The target is an SCO5918 family protein from Streptomycetaceae.

Target sequence: MRCVIAGVAFDLTKDGVVAAMKGVKAEPATGVYVIVGRGHYPVKQVGEVVTGQDRRDFTATEVARAMTRLGFTVRDAAAEAAARELTPLEAASAMLGTPMSA

Starting antibody Fv, numbered sequentially along each chain: VH: QVQLVQSGAEVKKPGASVKVSCKASGYTFTDYDMHWVRQAPGQGLEWMGRIRPEDGYPKYAPRLQDRVTMTRDTSTSTVYMELSSLRSEDTAVYYCARLDNYYDDDTPDDDYWGQGTTVTVSS VL: DVVMTQSPLSLPVTLGQPASISCKSSQSPPHINVIPNYNWFQQRPGQSPRRLIYKISDRASGVPDRFSGSGSGTDFTLKISRVEAEDVGVYYCMQQTQPPLTFGQGTRLEIK

All structures and binding outcomes here are computed predictions, not measurements.

## Round 1

Problem: Make a call on VH R50H with VL P30V: keep, cut, or indifferent?

Solution: Cut; predicted binding worsens, so the starting design remains the parent sequence, the best so far. VH R50 hydrogen bonds to the backbone of target A6, while VL P30 has no stable contact. The variant cannot be placed reliably on the target, leaving the cause uncertain.

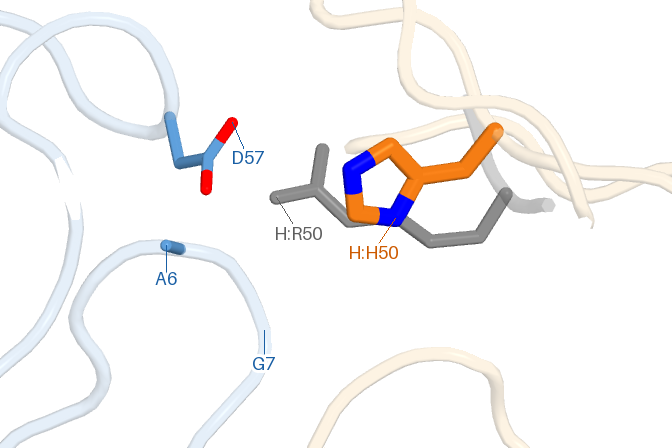
VH R50H, with the old side chain gray, the new one orange, and target A6, G7 and D57 blue. Throughout, dashed lines are the polar contacts of just the one model drawn; some don't hold up in repeat predictions, and the text doesn't count them.

## Round 2

Problem: For VH R50N with VH Y103R, in which direction does binding move, if any?

Solution: Predicted binding stays about level, and neither mutation is kept. VH N50 loses the bond to target A6, and VH R103 only grazes target V4, where tyrosine lay against R2, C3 and V4. VH K59 trades its salt bridge with target D57 for a bond to the A6 backbone, perhaps compensating in part.

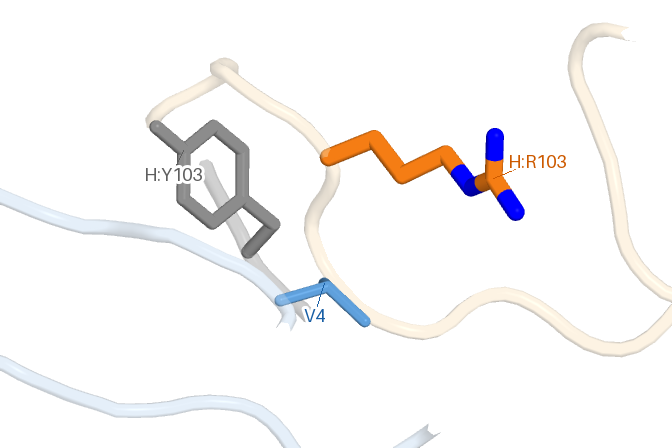
VH Y103R beside target V4, with the old binder laid onto the new pose.

## Round 3

Problem: Does VH Y103I with VL Q98G hold the target more firmly than the parent sequence does?

Solution: No, about as firmly in the prediction, so the parent sequence stands. The smaller VH I103 retains packing against target C3 and V4 but not R2. VL 98 only brushes target V8 as either glutamine or glycine, suggesting that its side chain contributes little.

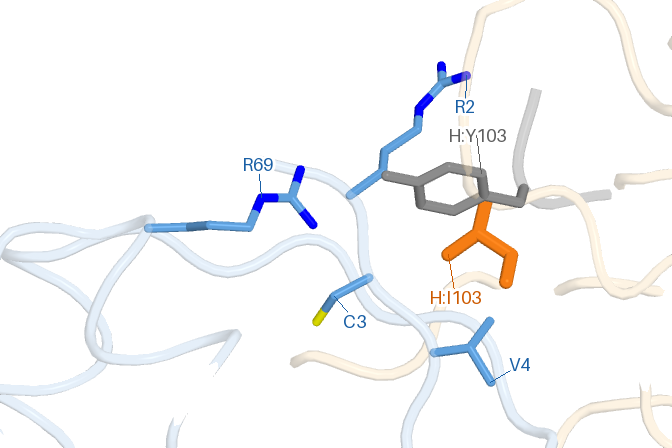
VH Y103I with target R2, C3, V4 and R69.

## Round 4

Problem: Tag VH N101L with VL V34M as better, worse or a tie.

Solution: Better, by prediction, and both mutations enter the parent sequence. The longer, flexible VL M34 keeps valine's contact with target F10 and also reaches V8. VH 101 shifts from target V4 to R2, and VH D109 gains a salt bridge with that arginine. Added nonpolar contact with the target's strands may explain the gain, though neither mutation is tested alone.

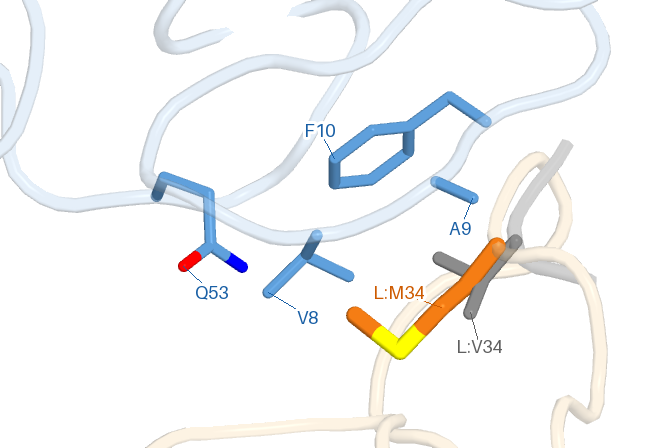
VL V34M with target V8, A9, F10 and Q53.

## Round 5

Problem: Would VH K59S with VL I35V bind less well than the parent sequence?

Solution: Yes, far less well in the model, and both are dropped. VH K59 forms a salt bridge with target D57. VL I35 rests against target R2, A9, F10 and D11, bonding backbone to backbone with A9. Serine removes the charge and valine trims the packing surface; either could matter, but the variant has no dependable pose to inspect.

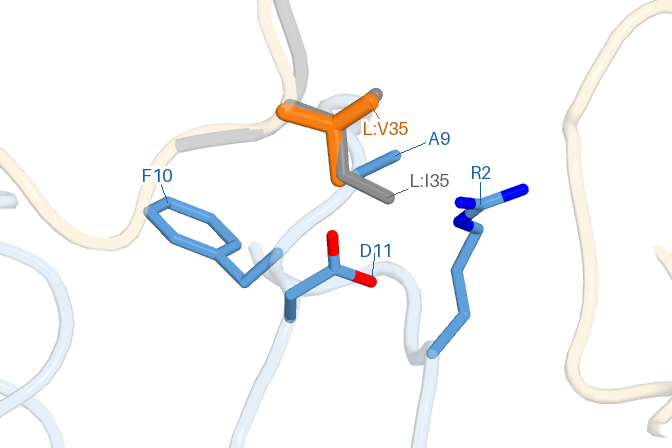
VL I35V with target R2, A9, F10 and D11.

## Round 6

Problem: What is your call on VH L101I with VL P99Q: keep, cut, or indifferent?

Solution: Indifferent; predicted binding is roughly flat, and the parent sequence stays. VH I101 loses leucine's contact with target R2, and the VH D109 salt bridge goes too. Meanwhile VL Q99 settles against target G7, and VH Y102 against target V4. The gains and losses plausibly cancel.

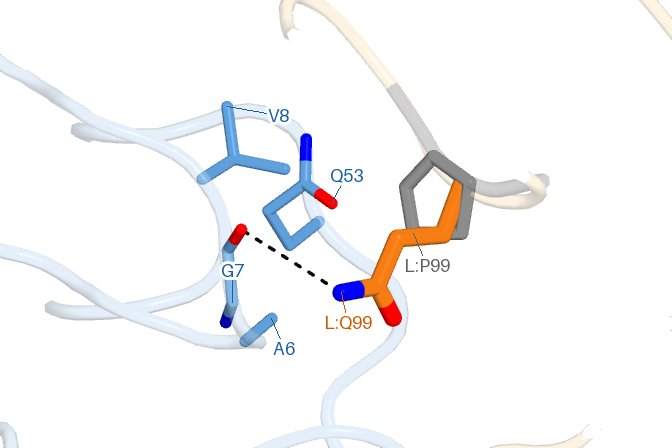
VL P99Q with target A6, G7, V8 and Q53.

## Round 7

Problem: Give the direction of any binding change for VH R52K with VL I35E.

Solution: Sharply downward in the prediction, so neither is kept. No trustworthy pose emerges. Glutamate puts a charge where VL I35 lies against nonpolar target A9 and F10 and acidic D11, a likely mismatch. Lysine preserves the charge of VH R52 but may not reproduce its salt bridge with target E62.

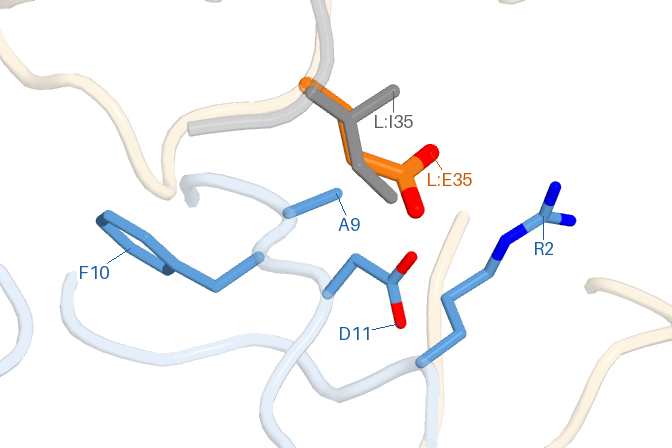
VL I35E with target R2, A9, F10 and D11.

## Round 8

Problem: Is VH L101N with VL Q96E better, worse or a tie?

Solution: Far worse in predicted binding, and both are discarded. VH 101 reverts from the leucine that meets target R2, while VL 96, which skims nonpolar target V8, becomes charged. Greater polarity may suit this surface poorly, although the variant's placement is too uncertain to confirm that.

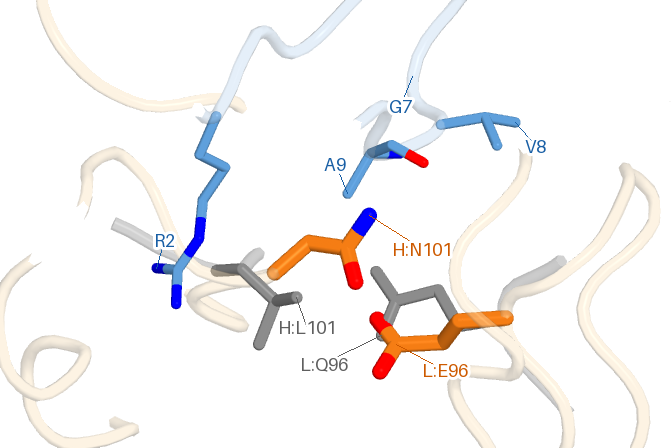
VH L101N and VL Q96E laid onto the earlier design's pose, with target R2, G7, V8 and A9.

## Round 9

Problem: Is the target bound more firmly with VL I32P and VL P99Q?

Solution: Yes, the model favors this pair, and both are carried forward. Local contacts do not explain why: VL 32 has no lasting contact before or after, and VL Q99 merely grazes target A6. Elsewhere, VH R52 exchanges packing against target E62 for a bond to the D57 backbone, and VH Y57 gains packing against target R56. Since VL P99Q also appears in the round 6 tie, loop stiffening by VL P32 is a possible contributor.

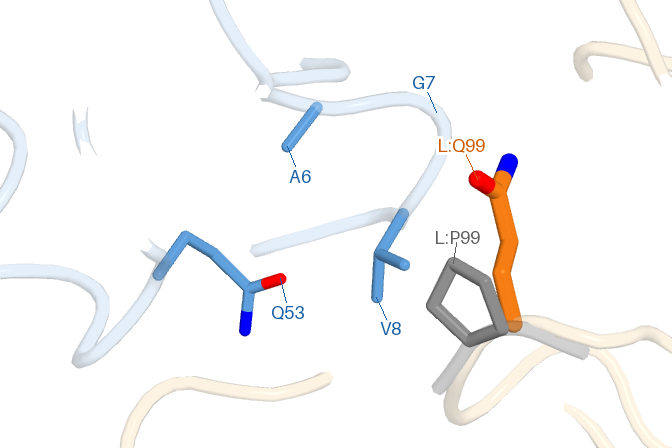
VL P99Q with target A6, G7, V8 and Q53.

## Round 10

Problem: Would VH Y102W with VH D106L weaken binding?

Solution: No, expected binding is about the same, and neither is adopted. VH Y102 sits against target R2 and A9, whereas the bulkier tryptophan only skims R2 and V4. VH 106 makes no consistent contact in either form. The tyrosine's packing therefore seems dispensable here.

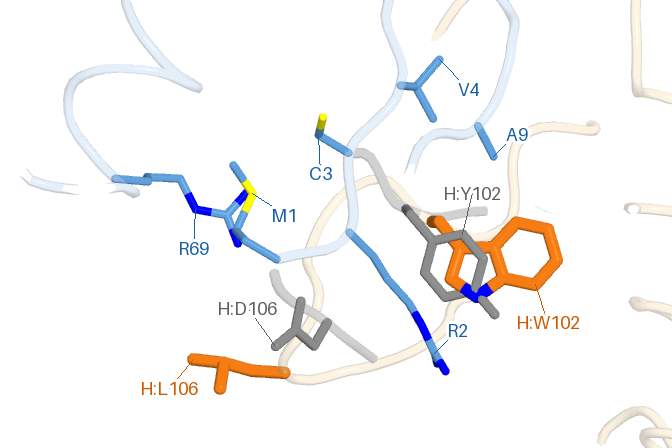
VH Y102W and VH D106L with target M1, R2, C3, V4, A9 and R69.

## Round 11

Problem: Keep, cut, or indifferent: VL M34G with VL Q99P?

Solution: Cut; predicted binding falls steeply. VL M34 covers target V8 and F10, but glycine has no side chain and scarcely meets A9 and F10. VL P99 makes only glancing contacts. The VH contacts around target R56 to T59 also rearrange. Lost nonpolar packing and a looser loop are plausible causes, though the reversion at VL 99 may contribute.

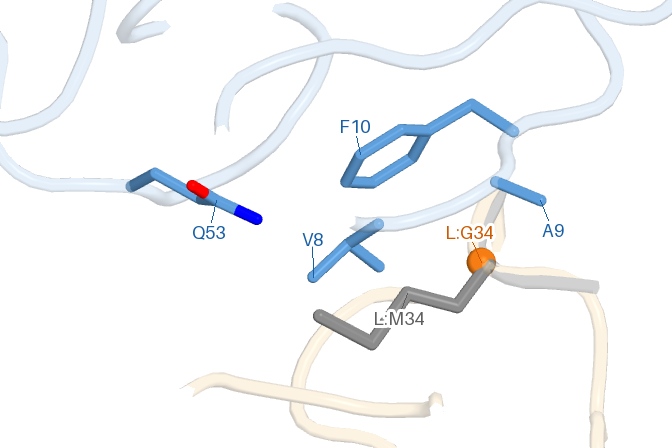
VL M34G with target V8, A9, F10 and Q53.

## Round 12

Problem: Which way, if either, does binding move for VH R52Y with VL Q99F?

Solution: Strongly downward, as modelled, and both are rejected. VH R52 forms a salt bridge with target E62, bonds to the D57 backbone and lies against F58 and T59. Neutral tyrosine cannot supply that charge pairing, while phenylalanine adds bulk at VL 99, near target A6. Without a reliable pose, either explanation remains tentative.

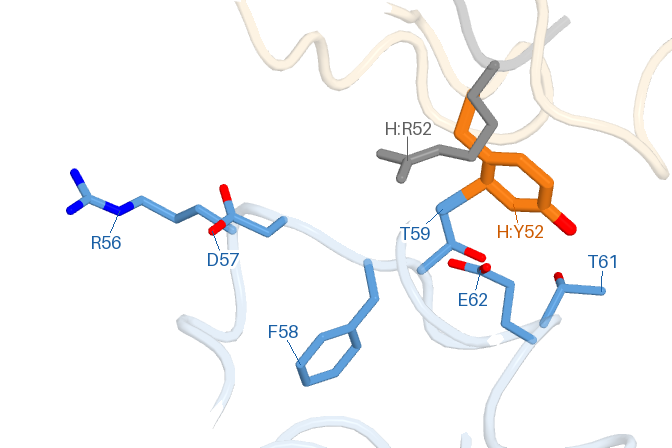
VH R52Y with target R56, D57, F58, T59, T61 and E62.

## Round 13

Problem: Does VH E54L with VL M34W grip the target more firmly than the parent sequence?

Solution: No, far less firmly by prediction, and the parent sequence stays. VH E54 only brushes target T59 and T61, whereas VL M34 fits against target V8 and F10. A rigid tryptophan may be too large there, but the model finds no convincing placement, and the two mutations cannot be separated.

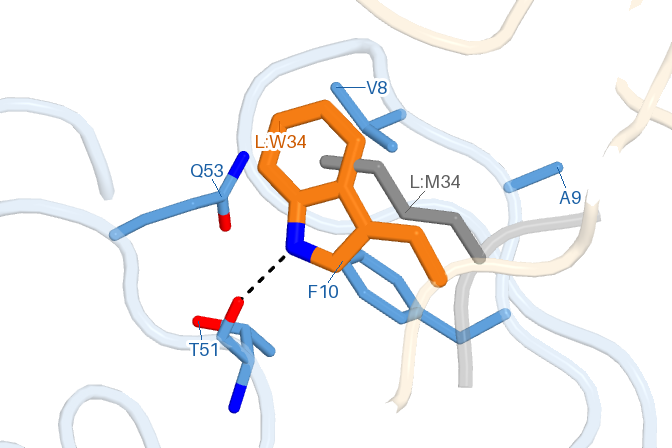
VL M34W with target V8, A9, F10, T51 and Q53.

## Round 14

Problem: Label VH Y103I with VL Q96W: better, worse or tie.

Solution: Better in predicted binding, and both join the parent sequence. VH Y103 leans on target R65 in this background, while isoleucine nestles against R2, C3, V4 and A9. VL W96 replaces a faint touch on target V8 with a hydrogen bond to the G7 backbone. VH L101 gains target V4 and V8, as VL M34 releases V8. VH Y103I also appears in the round 3 tie, so the gain may depend on the tryptophan or on the changed background.

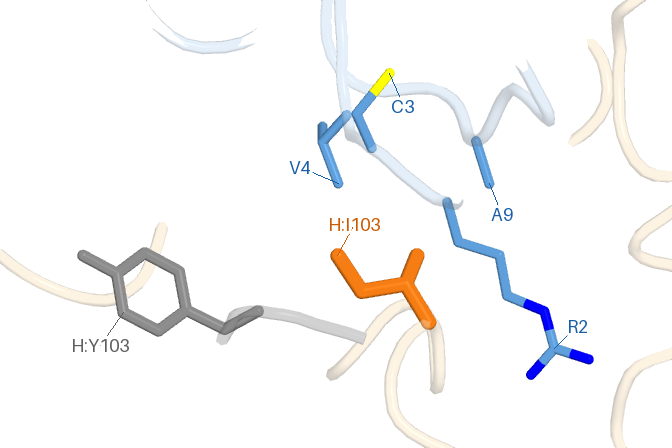
VH Y103I with target R2, C3, V4 and A9, the old binder laid onto the new pose.

## Round 15

Problem: Would VH R50Y with VH L101H bind less well than the parent sequence?

Solution: Yes, predicted binding is much weaker, and neither is retained. VH Y50 rests on target G7, which arginine only grazed, but VH H101 loses leucine's hold on target V4 and V8. VH I103 also slips off target R2 and C3, and VL H31 off target V50. Despite some new packing elsewhere, the more polar histidine may be a poor match for the two valines.

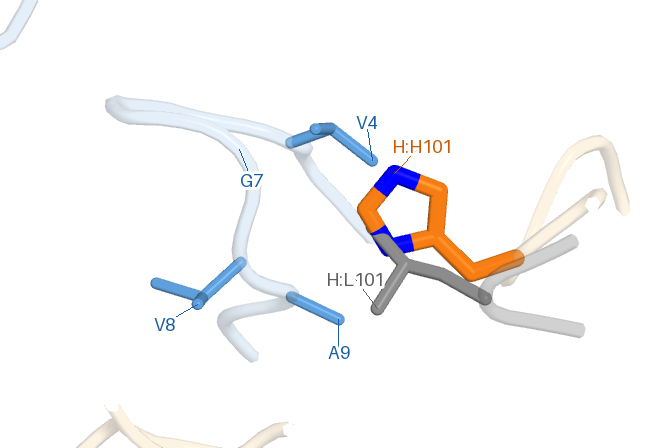
VH L101H with target V4, G7, V8 and A9.

## Round 16

Problem: Make a call on VH R52Y with VL M34L: keep, cut, or indifferent?

Solution: Cut; computed binding is far worse. VH Y52 loses the salt bridge with target E62 and hardly reaches R65, while VH Y57 loses its packing against target D57. VL L34 keeps target F10 and adds V8, which makes the missing arginine the likelier cause.

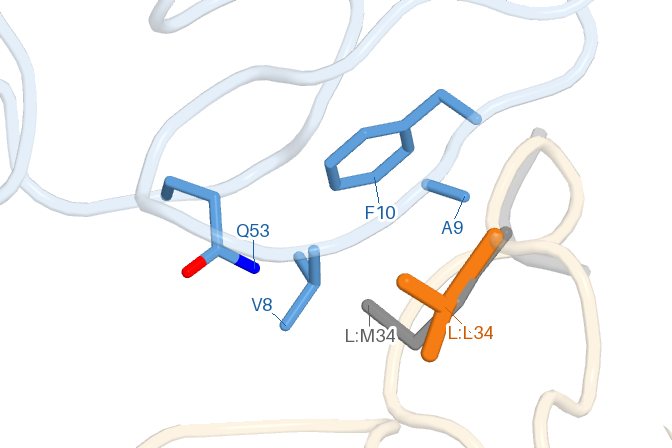
VL M34L with target V8, A9, F10 and Q53.

## Round 17

Problem: For VL H31E with VL N37I, indicate the direction of any change in binding.

Solution: Upward; predicted binding improves, and both are kept. VL I37 meets target A9, where asparagine had no stable contact, and VL N33 gains packing against target F10. VL E31 retains target T51 and G52 but gives up V50. Extra nonpolar contact along the strand is a reasonable explanation, though neither mutation is isolated.

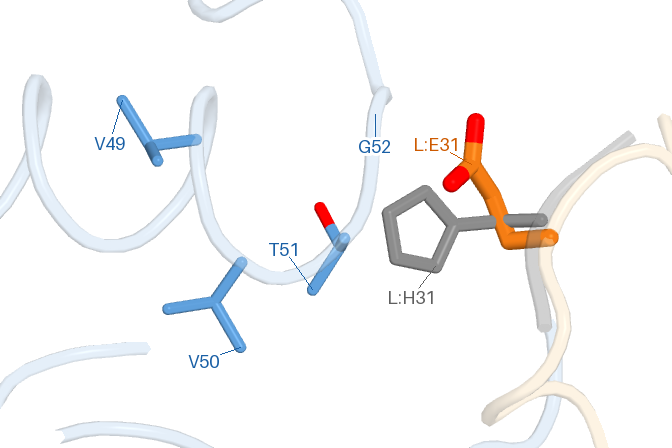
VL H31E with target V49, V50, T51 and G52.

## The final design and what the target favors

The round 17 variant is the overall best, with a confidently modelled interface and far better predicted binding than the start. It carries VH N101L and Y103I, plus VL H31E, I32P, V34M, N37I, Q96W and P99Q.

Final sequence: VH: QVQLVQSGAEVKKPGASVKVSCKASGYTFTDYDMHWVRQAPGQGLEWMGRIRPEDGYPKYAPRLQDRVTMTRDTSTSTVYMELSSLRSEDTAVYYCARLDLYIDDDTPDDDYWGQGTTVTVSS VL: DVVMTQSPLSLPVTLGQPASISCKSSQSPPEPNMIPIYNWFQQRPGQSPRRLIYKISDRASGVPDRFSGSGSGTDFTLKISRVEAEDVGVYYCMQWTQQPLTFGQGTRLEIK

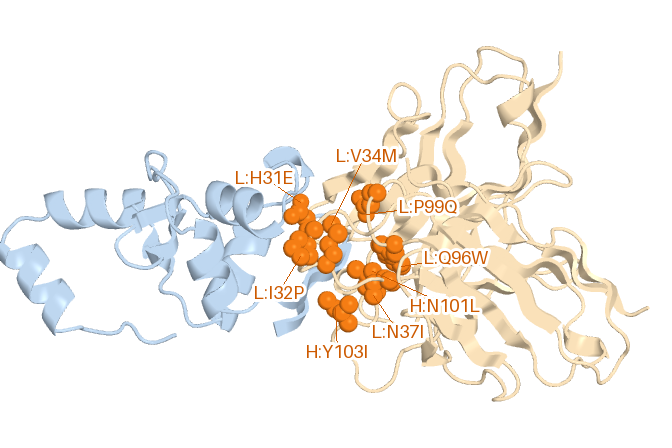
The final complex, with the target pale blue, the binder pale orange, and side chains that differ from the start as orange spheres.

The predictions favor nonpolar side chains over the target's strands at R2 to V4 and V8 to F10: leucine at VH 101, methionine at VL 34, and isoleucine at VL 35, VL 37 and the more tolerant VH 103. Hydrogen bonds to the target's backbone accompany this packing, from VL N33 to D11, VL I35 to A9 and VL W96 to G7.

At the target's acidic patch, they favor arginine at VH 52 facing E62, with VH K59 and Y57 engaging target D57.

They disfavor lysine or tyrosine at VH 52, asparagine or histidine at VH 101, glycine or tryptophan at VL 34, and valine or glutamate at VL 35. Each of these is tested alongside another mutation, so the individual preferences remain inferences.